The starting design is a 63-residue minibinder that lays its first strand along a strand of its target, TreC from Twortvirinae, and rests its helix on the neighbouring sheet. All structures are models, and each verdict of stronger, weaker or unchanged binding is computed rather than measured.

Target sequence: MYKLKGEISMITEKQNNIINVLENEGLEVDGSQGYYIIQDSEGHSITMDFVEDYYAEILDNDLRATTVSLDQEHLLLTEVLDALDYDFEEVL

Starting design: PHIEIDITKTPLKDKPGFVRLTAIKKIINEDGEVEEEKEVSETLPEDINMETIREFLKYVRSQ

The two are predicted to dock like this:
Amino acid sequence: MYKLKGEISMITEKQNNIINVLENEGLEVDGSQGYYIIQDSEGHSITMDFVEDYYAEILDNDLRATTVSLDQEHLLLTEVLDALDYDFEEVL
Amino acid sequence: PHIEIDITKTPLKDKPGFVRLTAIKKIINEDGEVEEEKEVSETLPEDINMETIREFLKYVRSQ
């Protein structure tokens, strides 16, 4: 059975946009219903929970959690990359 | 502004097989300064899984 017209969204537009931002950065985002595992090309992975409709919580492998507004896309992406042990730097 | 929570897992000398989870919750303003800091602790069996961590984080956020 196929859901070719999936009009029912399990997440909000802002939440879906954050997933798209992460995937556009080359990260794999796997999960559903507000709980996701984010994985990079090196195999490092962290978790993300949507908290209420307006926040995301990023938990790294050292038990550090950061809760960031979905309106702060740059900060959220930076926190995800930091949790994966990446840093946004230009190549030197 | 955002919230940072750092969890430390500490073995208990008086209770083998148990650990203490200690969370330091920091509220960070737009200037990157810590505006508020709280400590929350709980003692649990040492075989903590990720579901336990998620529930502990939910509790810490509510404090």

Target residues are labelled TreC throughout; all others belong to the binder. Ile3, Ile5 and Ile7 form backbone hydrogen bonds with TreC Thr67, Ala65 and Leu63, respectively. His2 rests against TreC Thr66, Val68 and Leu75, and Asp6 forms a salt bridge with TreC Arg64. From the helix, Met50, Ile53 and Leu57 cover a nonpolar patch of TreC Leu59, Leu63 and Ala65, while Arg54 and Arg61 pair with TreC Asp49 and Glu57.

Step 1 combines p.Asp6Gly and p.Arg61Tyr, and predicted binding moves sharply downward. Neither replacement can keep the salt bridges to TreC Arg64 and Glu57, and the variant cannot be placed reliably on the target. Glycine may also loosen the strand, but the two effects cannot be separated. The starting design remains the running best.

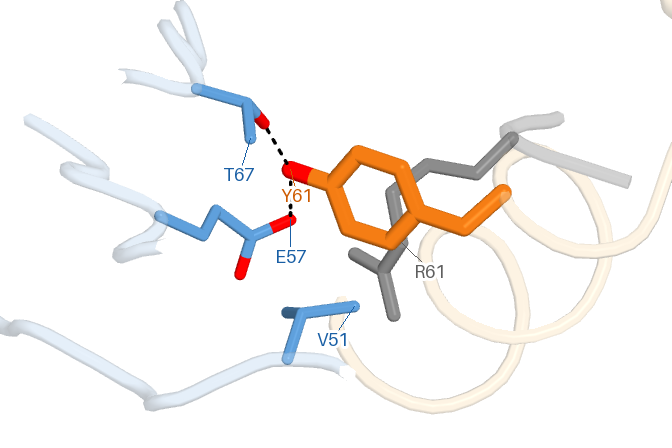
The p.Arg61Tyr site with TreC Val51, Glu57 and Thr67, showing the old side chain in gray, the new in orange and target residues in blue. The close-ups each come from a single predicted structure, whose polar contacts are dashed; the text counts only contacts that most of the models share.

The step 2 variant, p.Asp6Pro with p.Ile7Met, is modelled as binding about equally well and is set aside. Pro6 gives up the salt bridge to TreC Arg64, suggesting that this pair is dispensable. Met7 preserves both the backbone bond and the packing with TreC Leu63, which Lys9 now also meets, while Leu57 loses TreC Leu59.

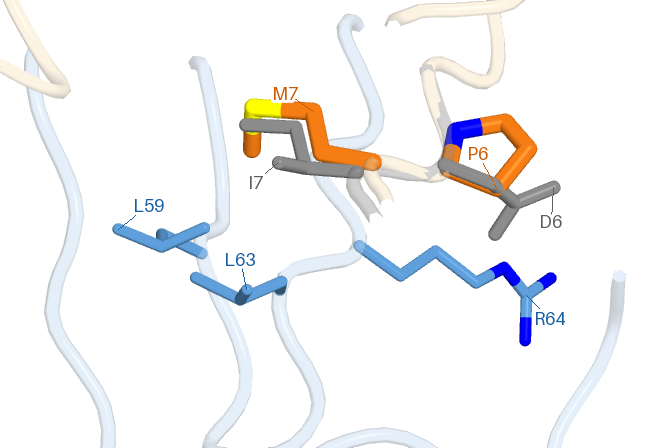
The p.Ile7Met and p.Asp6Pro sites with TreC Leu59, Leu63 and Arg64.

For p.Ile3His, in step 3, the computed change in binding is a decrease. The backbone bond to TreC Thr67 survives, so the contacts do not explain the loss. One possibility is that β-branched isoleucine supports the extended strand better than histidine does.

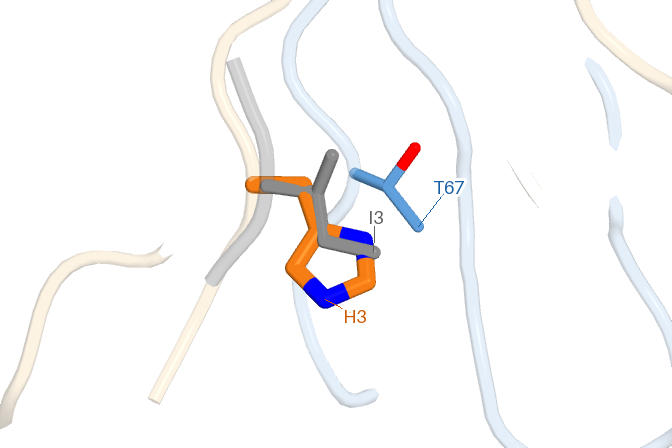
The p.Ile3His site beside TreC Thr67.

With p.Pro1Leu, p.Ala23Gly and p.Glu46Asp in step 4, the target is expected to be held more tightly. Pro1 only grazes TreC Gln72, whereas Leu1 packs against TreC Tyr55, pairs its backbone with that of TreC Ser69 and makes a backbone hydrogen bond to TreC Gln72. Positions 23 and 46 have no persistent target contact, so the longer strand pairing is the likeliest cause, although it is not isolated. All three mutations enter the running best.

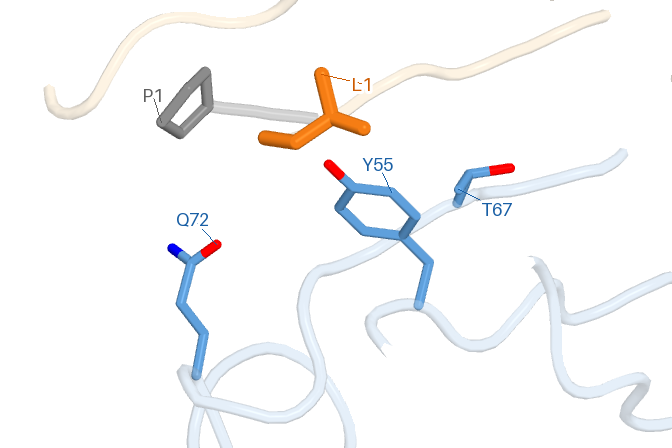
The p.Pro1Leu site with TreC Tyr55, Thr67 and Gln72.

Step 5 introduces p.Leu57Gln, and predicted binding falls steeply. Leucine sits against TreC Glu57, Leu59 and Ala65; glutamine only skims the patch, and Arg54 loses its packing with TreC Tyr35. A polar amide is probably a poor cover for this largely nonpolar surface.

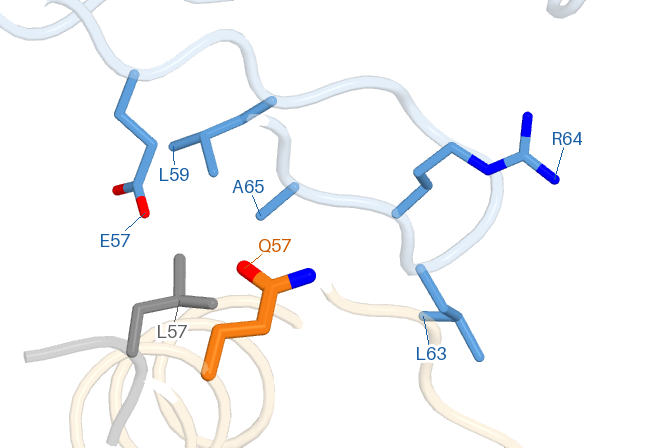
The p.Leu57Gln site with TreC Glu57, Leu59, Leu63, Arg64 and Ala65.

The step 6 variant, carrying p.Leu1Phe, p.Glu4Ala and p.Met50Ala, is modelled as a much weaker binder. Beforehand, Leu1 meets TreC Tyr55, Glu4 lies against TreC Thr66 near the like-charged TreC Glu79, and Met50 brushes TreC Leu59. No dependable arrangement emerges afterwards, so any relief of charge repulsion is apparently outweighed, with no single mutation identifiable as the cause.

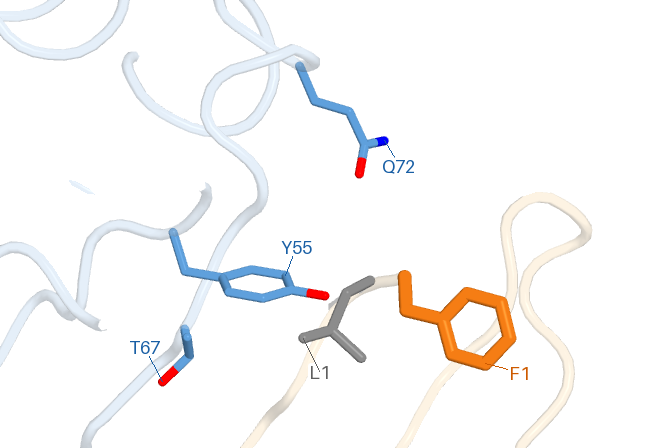
The p.Leu1Phe site with TreC Tyr55, Thr67 and Gln72.

For p.Leu1Tyr and p.Ile3Tyr, in step 7, the computed change is a large decrease in binding. Tyr3 keeps its strand pairing and adds contacts, including a hydrogen bond to TreC Glu57. Tyr1, however, scarcely reaches TreC Tyr55 and loses the bonds to TreC Ser69 and Gln72, while His2 leaves TreC Leu75. The added contacts seem not to compensate for an unseated strand end.

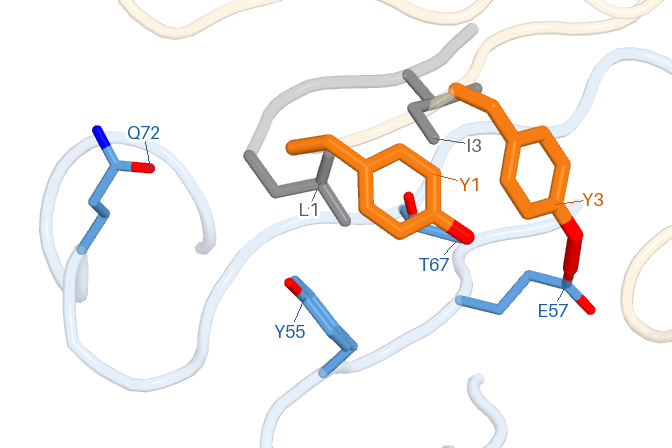
The p.Ile3Tyr and p.Leu1Tyr sites with TreC Tyr55, Glu57, Thr67 and Gln72.

Should p.Ile3His, p.Ile7Tyr and p.Leu57Ala be adopted in step 8, the target is predicted to be held far more weakly. The complex is too uncertain for new contacts to be read. Histidine at position 3 is already unfavourable alone; alanine probably leaves TreC Leu59 and Ala65 poorly covered, and tyrosine may crowd TreC Leu63.

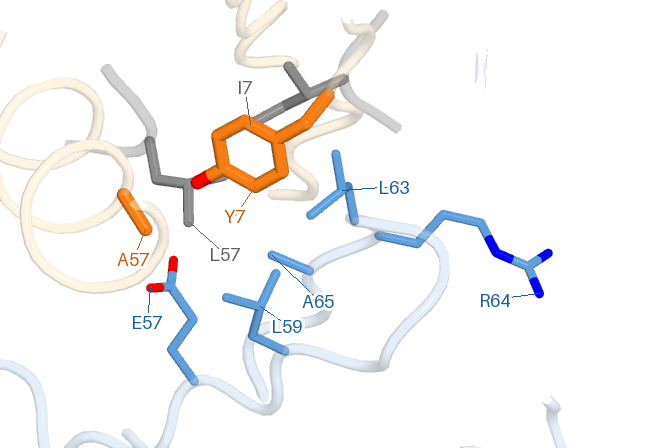
The p.Ile7Tyr and p.Leu57Ala sites with TreC Glu57, Leu59, Leu63, Arg64 and Ala65.

Step 9 pairs p.Glu42Lys with p.Val60Ala, and predicted binding moves upward. Neither position, in the third strand and the helix respectively, makes lasting contact with the target before or after. Ile53 gains packing with TreC Leu59, which could reflect a small adjustment of the helix, but the contacts offer no direct explanation. Both mutations join the running best.

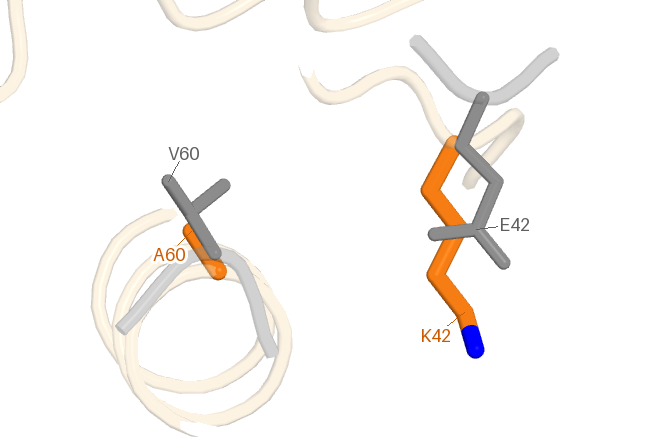
The p.Glu42Lys and p.Val60Ala sites, with no target residue near enough to be drawn.

The step 10 variant, with p.Ile5Val, p.Asp6Leu and p.Lys9Glu, binds much like the running best in the model and is not retained. Val5 keeps the backbone bond to TreC Ala65, Leu6 still lies against TreC Arg64, and Glu9 loses a faint contact with TreC Leu63. Glu4 shifts from TreC Glu79 towards TreC Arg64, while Ile53 loses TreC Leu59, so small gains and losses may cancel.

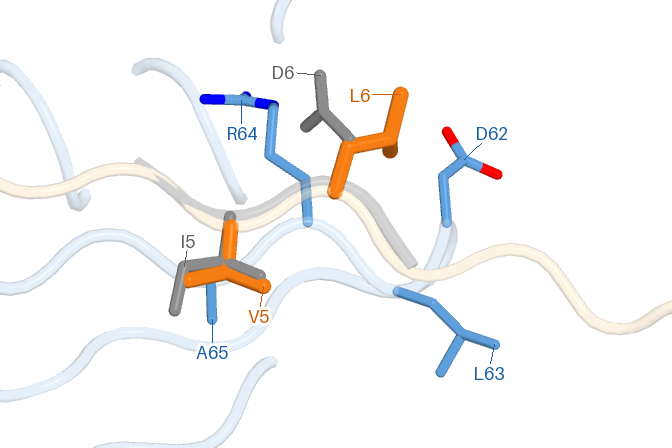
The p.Ile5Val and p.Asp6Leu sites with TreC Asp62, Leu63, Arg64 and Ala65.

For p.Ile3Asp, p.Ile53Phe and p.Arg61Tyr, in step 11, the computed result is a large loss of binding, with no well-defined complex. Aspartate generally suits strands poorly, phenylalanine may be too bulky where Ile53 meets TreC Leu59 and Leu63, and tyrosine lacks the charge to pair with TreC Glu57. Any of these could contribute.

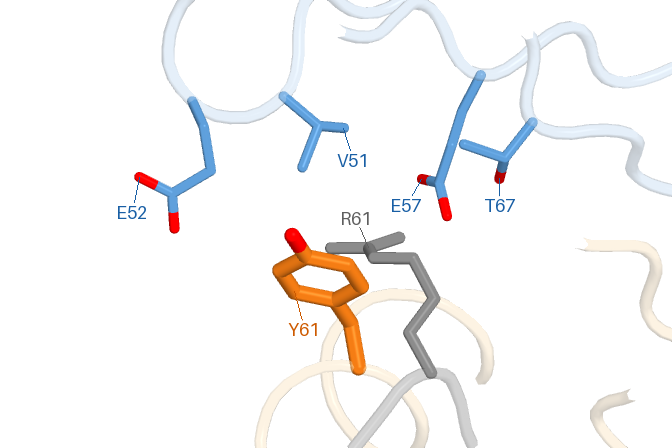
The p.Arg61Tyr site with TreC Val51, Glu52, Glu57 and Thr67.

With p.Leu1Thr, p.Ile3Arg and p.Ile53Leu in step 12, the expected hold on the target is much weaker. Arg3 retains the backbone bond to TreC Thr67, and Leu53 still covers TreC Leu59 and Leu63. The clearest loss is at Thr1, which leaves TreC Tyr55 and Ser69 and only brushes TreC Gln72. New packing by His2 and Ile5 apparently does not make up the difference.

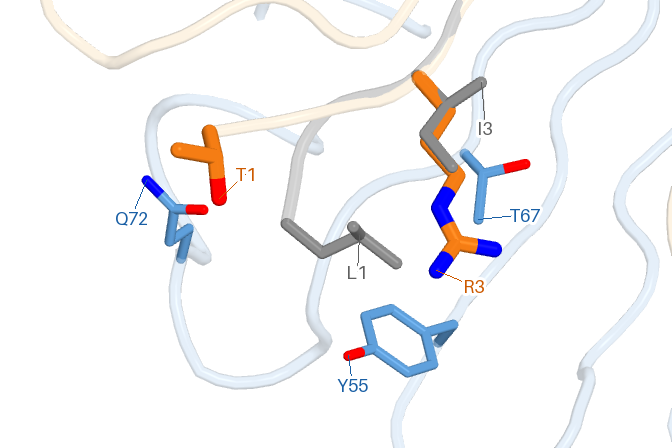
The p.Leu1Thr and p.Ile3Arg sites with TreC Tyr55, Thr67 and Gln72.

Step 13 brings p.Glu4Asp and p.Arg54Phe, and predicted binding stays about level. Asp4 hydrogen-bonds to TreC Thr66 and is no longer close to TreC Glu79. Phe54 forfeits the salt bridge to TreC Asp49 but lies against TreC Tyr35, Thr47 and Asp49, and Met50 and Arg61 each gain packing. These gains may offset the lost ion pair; the running best is unchanged.

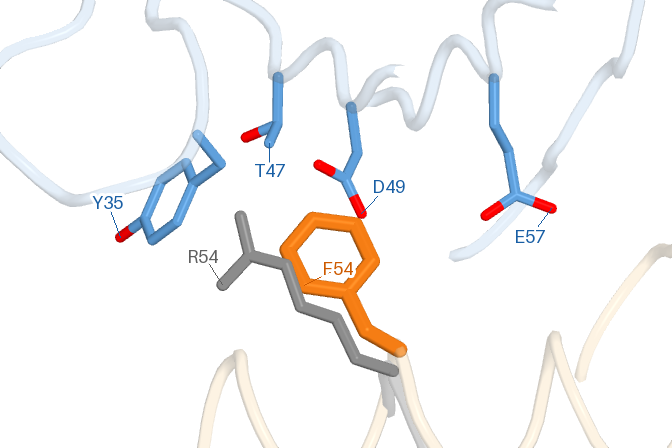
The p.Arg54Phe site with TreC Tyr35, Thr47, Asp49 and Glu57.

The p.Ile3Val variant of step 14, modelled with the target, is seemingly no different as a binder and is not kept. Valine maintains the backbone bond to TreC Thr67. Histidine does too yet fares worse, which supports a preference for a β-branched, nonpolar residue here.

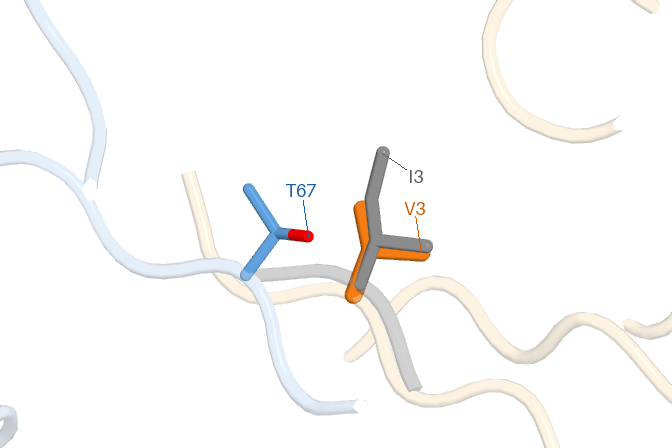
The p.Ile3Val site beside TreC Thr67.

For p.Lys9Val, in step 15, the computed change in binding is an increase. Both side chains only graze TreC Leu63, and Ile53 loses TreC Leu59, so the contacts do not account for the gain. Valine may stabilise the first strand; removal of the positive charge is a less convincing reason, since the variant containing Glu9 shows no gain. Val9 is carried into the running best.

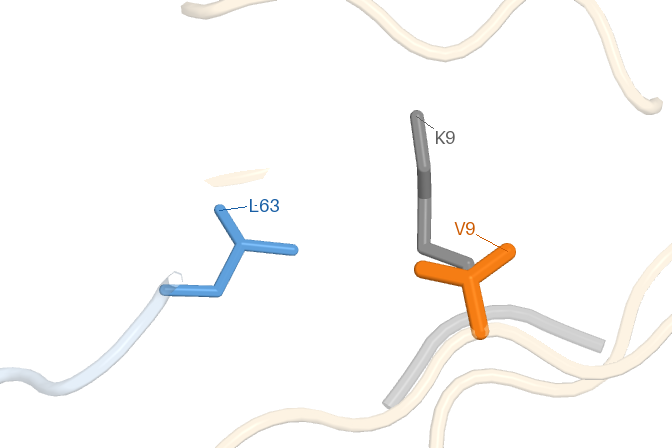
The p.Lys9Val site beside TreC Leu63.

Should p.Leu1Asn and p.Leu44Glu be adopted in step 16, the target is expected to be held more weakly. Asn1 loses the packing with TreC Tyr55 and the backbone bond to TreC Ser69, although His2 and Leu57 gain contacts. This resembles the threonine variant, but position 44, which has no stable target contact, could also act through the binder's fold.

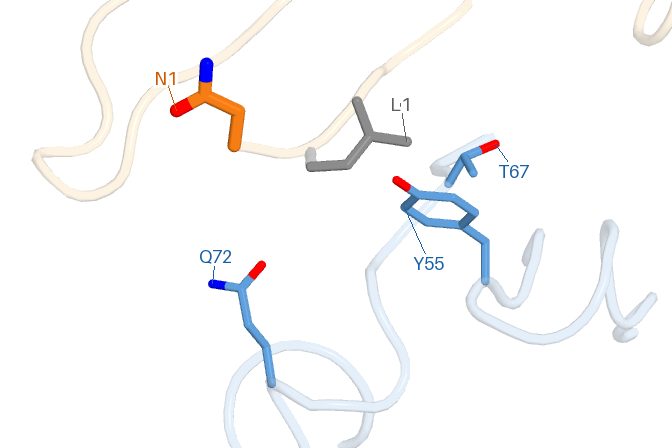
The p.Leu1Asn site with TreC Tyr55, Thr67 and Gln72.

Step 17 makes p.Arg61Lys, and predicted binding moves downward. Lysine preserves the salt bridge to TreC Glu57 but not the packing against TreC Val51. Charge alone therefore seems insufficient, and arginine's longer reach and flat guanidinium group probably let it serve both partners.

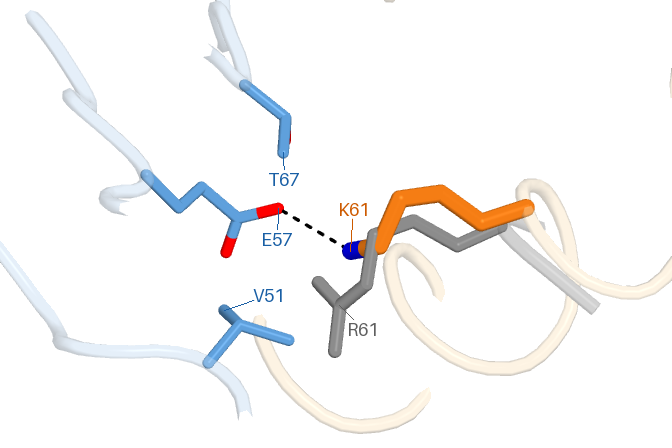
The p.Arg61Lys site with TreC Val51, Glu57 and Thr67.

The step 18 variant, combining p.His2Leu, p.Ile3Ser and p.Asp6Trp, is modelled as a far weaker binder. Trp6 gains packing with TreC Arg64 and Ser3 keeps its backbone bond, but Leu2 does not take over the contact with TreC Leu75. Leu1 also parts from TreC Tyr55 and Ser69, and Met50 from TreC Leu59. The seating of Leu1 thus appears to depend on the rest of its strand.

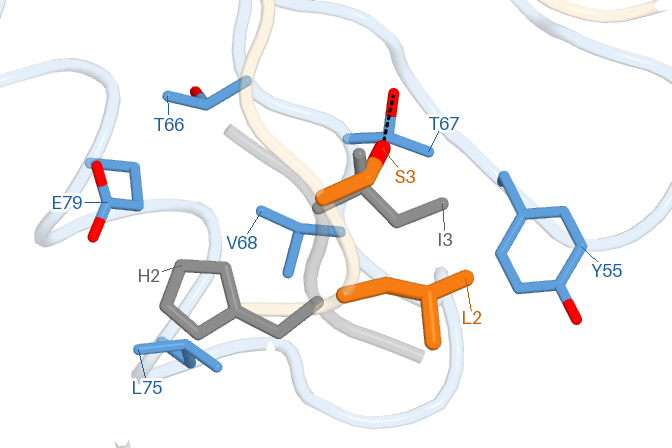
The p.His2Leu and p.Ile3Ser sites with TreC Tyr55, Thr66, Thr67, Val68, Leu75 and Glu79.

For p.His2Gly, p.Ile5Arg and p.Arg61Ala, in step 19, the computed change is a large decrease in binding, and the variant finds no trustworthy placement. Glycine and alanine remove the side chains that meet TreC Leu75, Val51 and Glu57. Arginine would bring a charge near the nonpolar patch, where Ile5 pairs with TreC Ala65. Their separate costs are unknown.

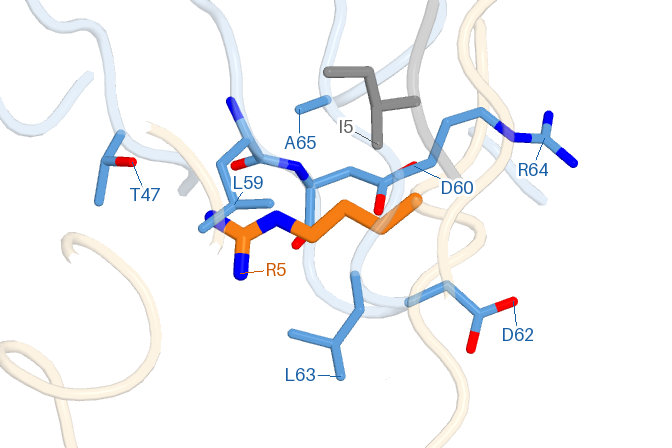
The p.Ile5Arg site, overlaid on the earlier design's pose, with target residues including TreC Leu59, Leu63 and Ala65.

The best design overall is that of step 15, which is predicted to bind far better than the start. It carries p.Pro1Leu, p.Lys9Val, p.Ala23Gly, p.Glu42Lys, p.Glu46Asp and p.Val60Ala.

Final design: LHIEIDITVTPLKDKPGFVRLTGIKKIINEDGEVEEEKEVSKTLPDDINMETIREFLKYARSQ

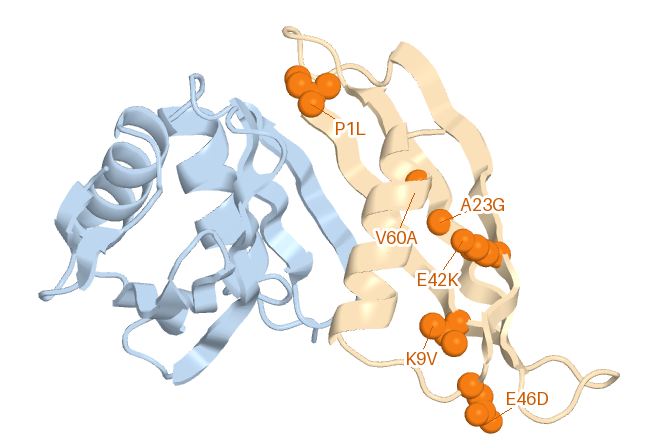
The whole final complex, with TreC in pale blue, the binder in pale orange and side chains that differ from the start as orange spheres.

The predictions favour a binder that extends the TreC sheet, pairing the backbone at positions 1, 3, 5 and 7 with TreC Ser69, Thr67, Ala65 and Leu63. Nonpolar, strand-forming residues suit this edge: isoleucine or valine at 3 and 5, isoleucine or perhaps methionine at 7, and valine at 9. Leucine at 1 against TreC Tyr55, with His2 against TreC Leu75, is the favoured strand end. Variants with aromatic or polar residues at 1 all fare worse, though each carries other mutations.

On the helix, the predictions favour nonpolar side chains at 50, 53 and especially 57, over TreC Leu59, Leu63 and Ala65, and arginine at 61 for both TreC Glu57 and Val51. The salt bridges at 6 and 54 appear more replaceable, and positions with little target contact can still help. The changes to avoid are a polar residue in place of Leu57, replacement of Arg61 even by lysine, histidine at 3, and mutations that pull the start of the strand away from TreC Tyr55 and Ser69.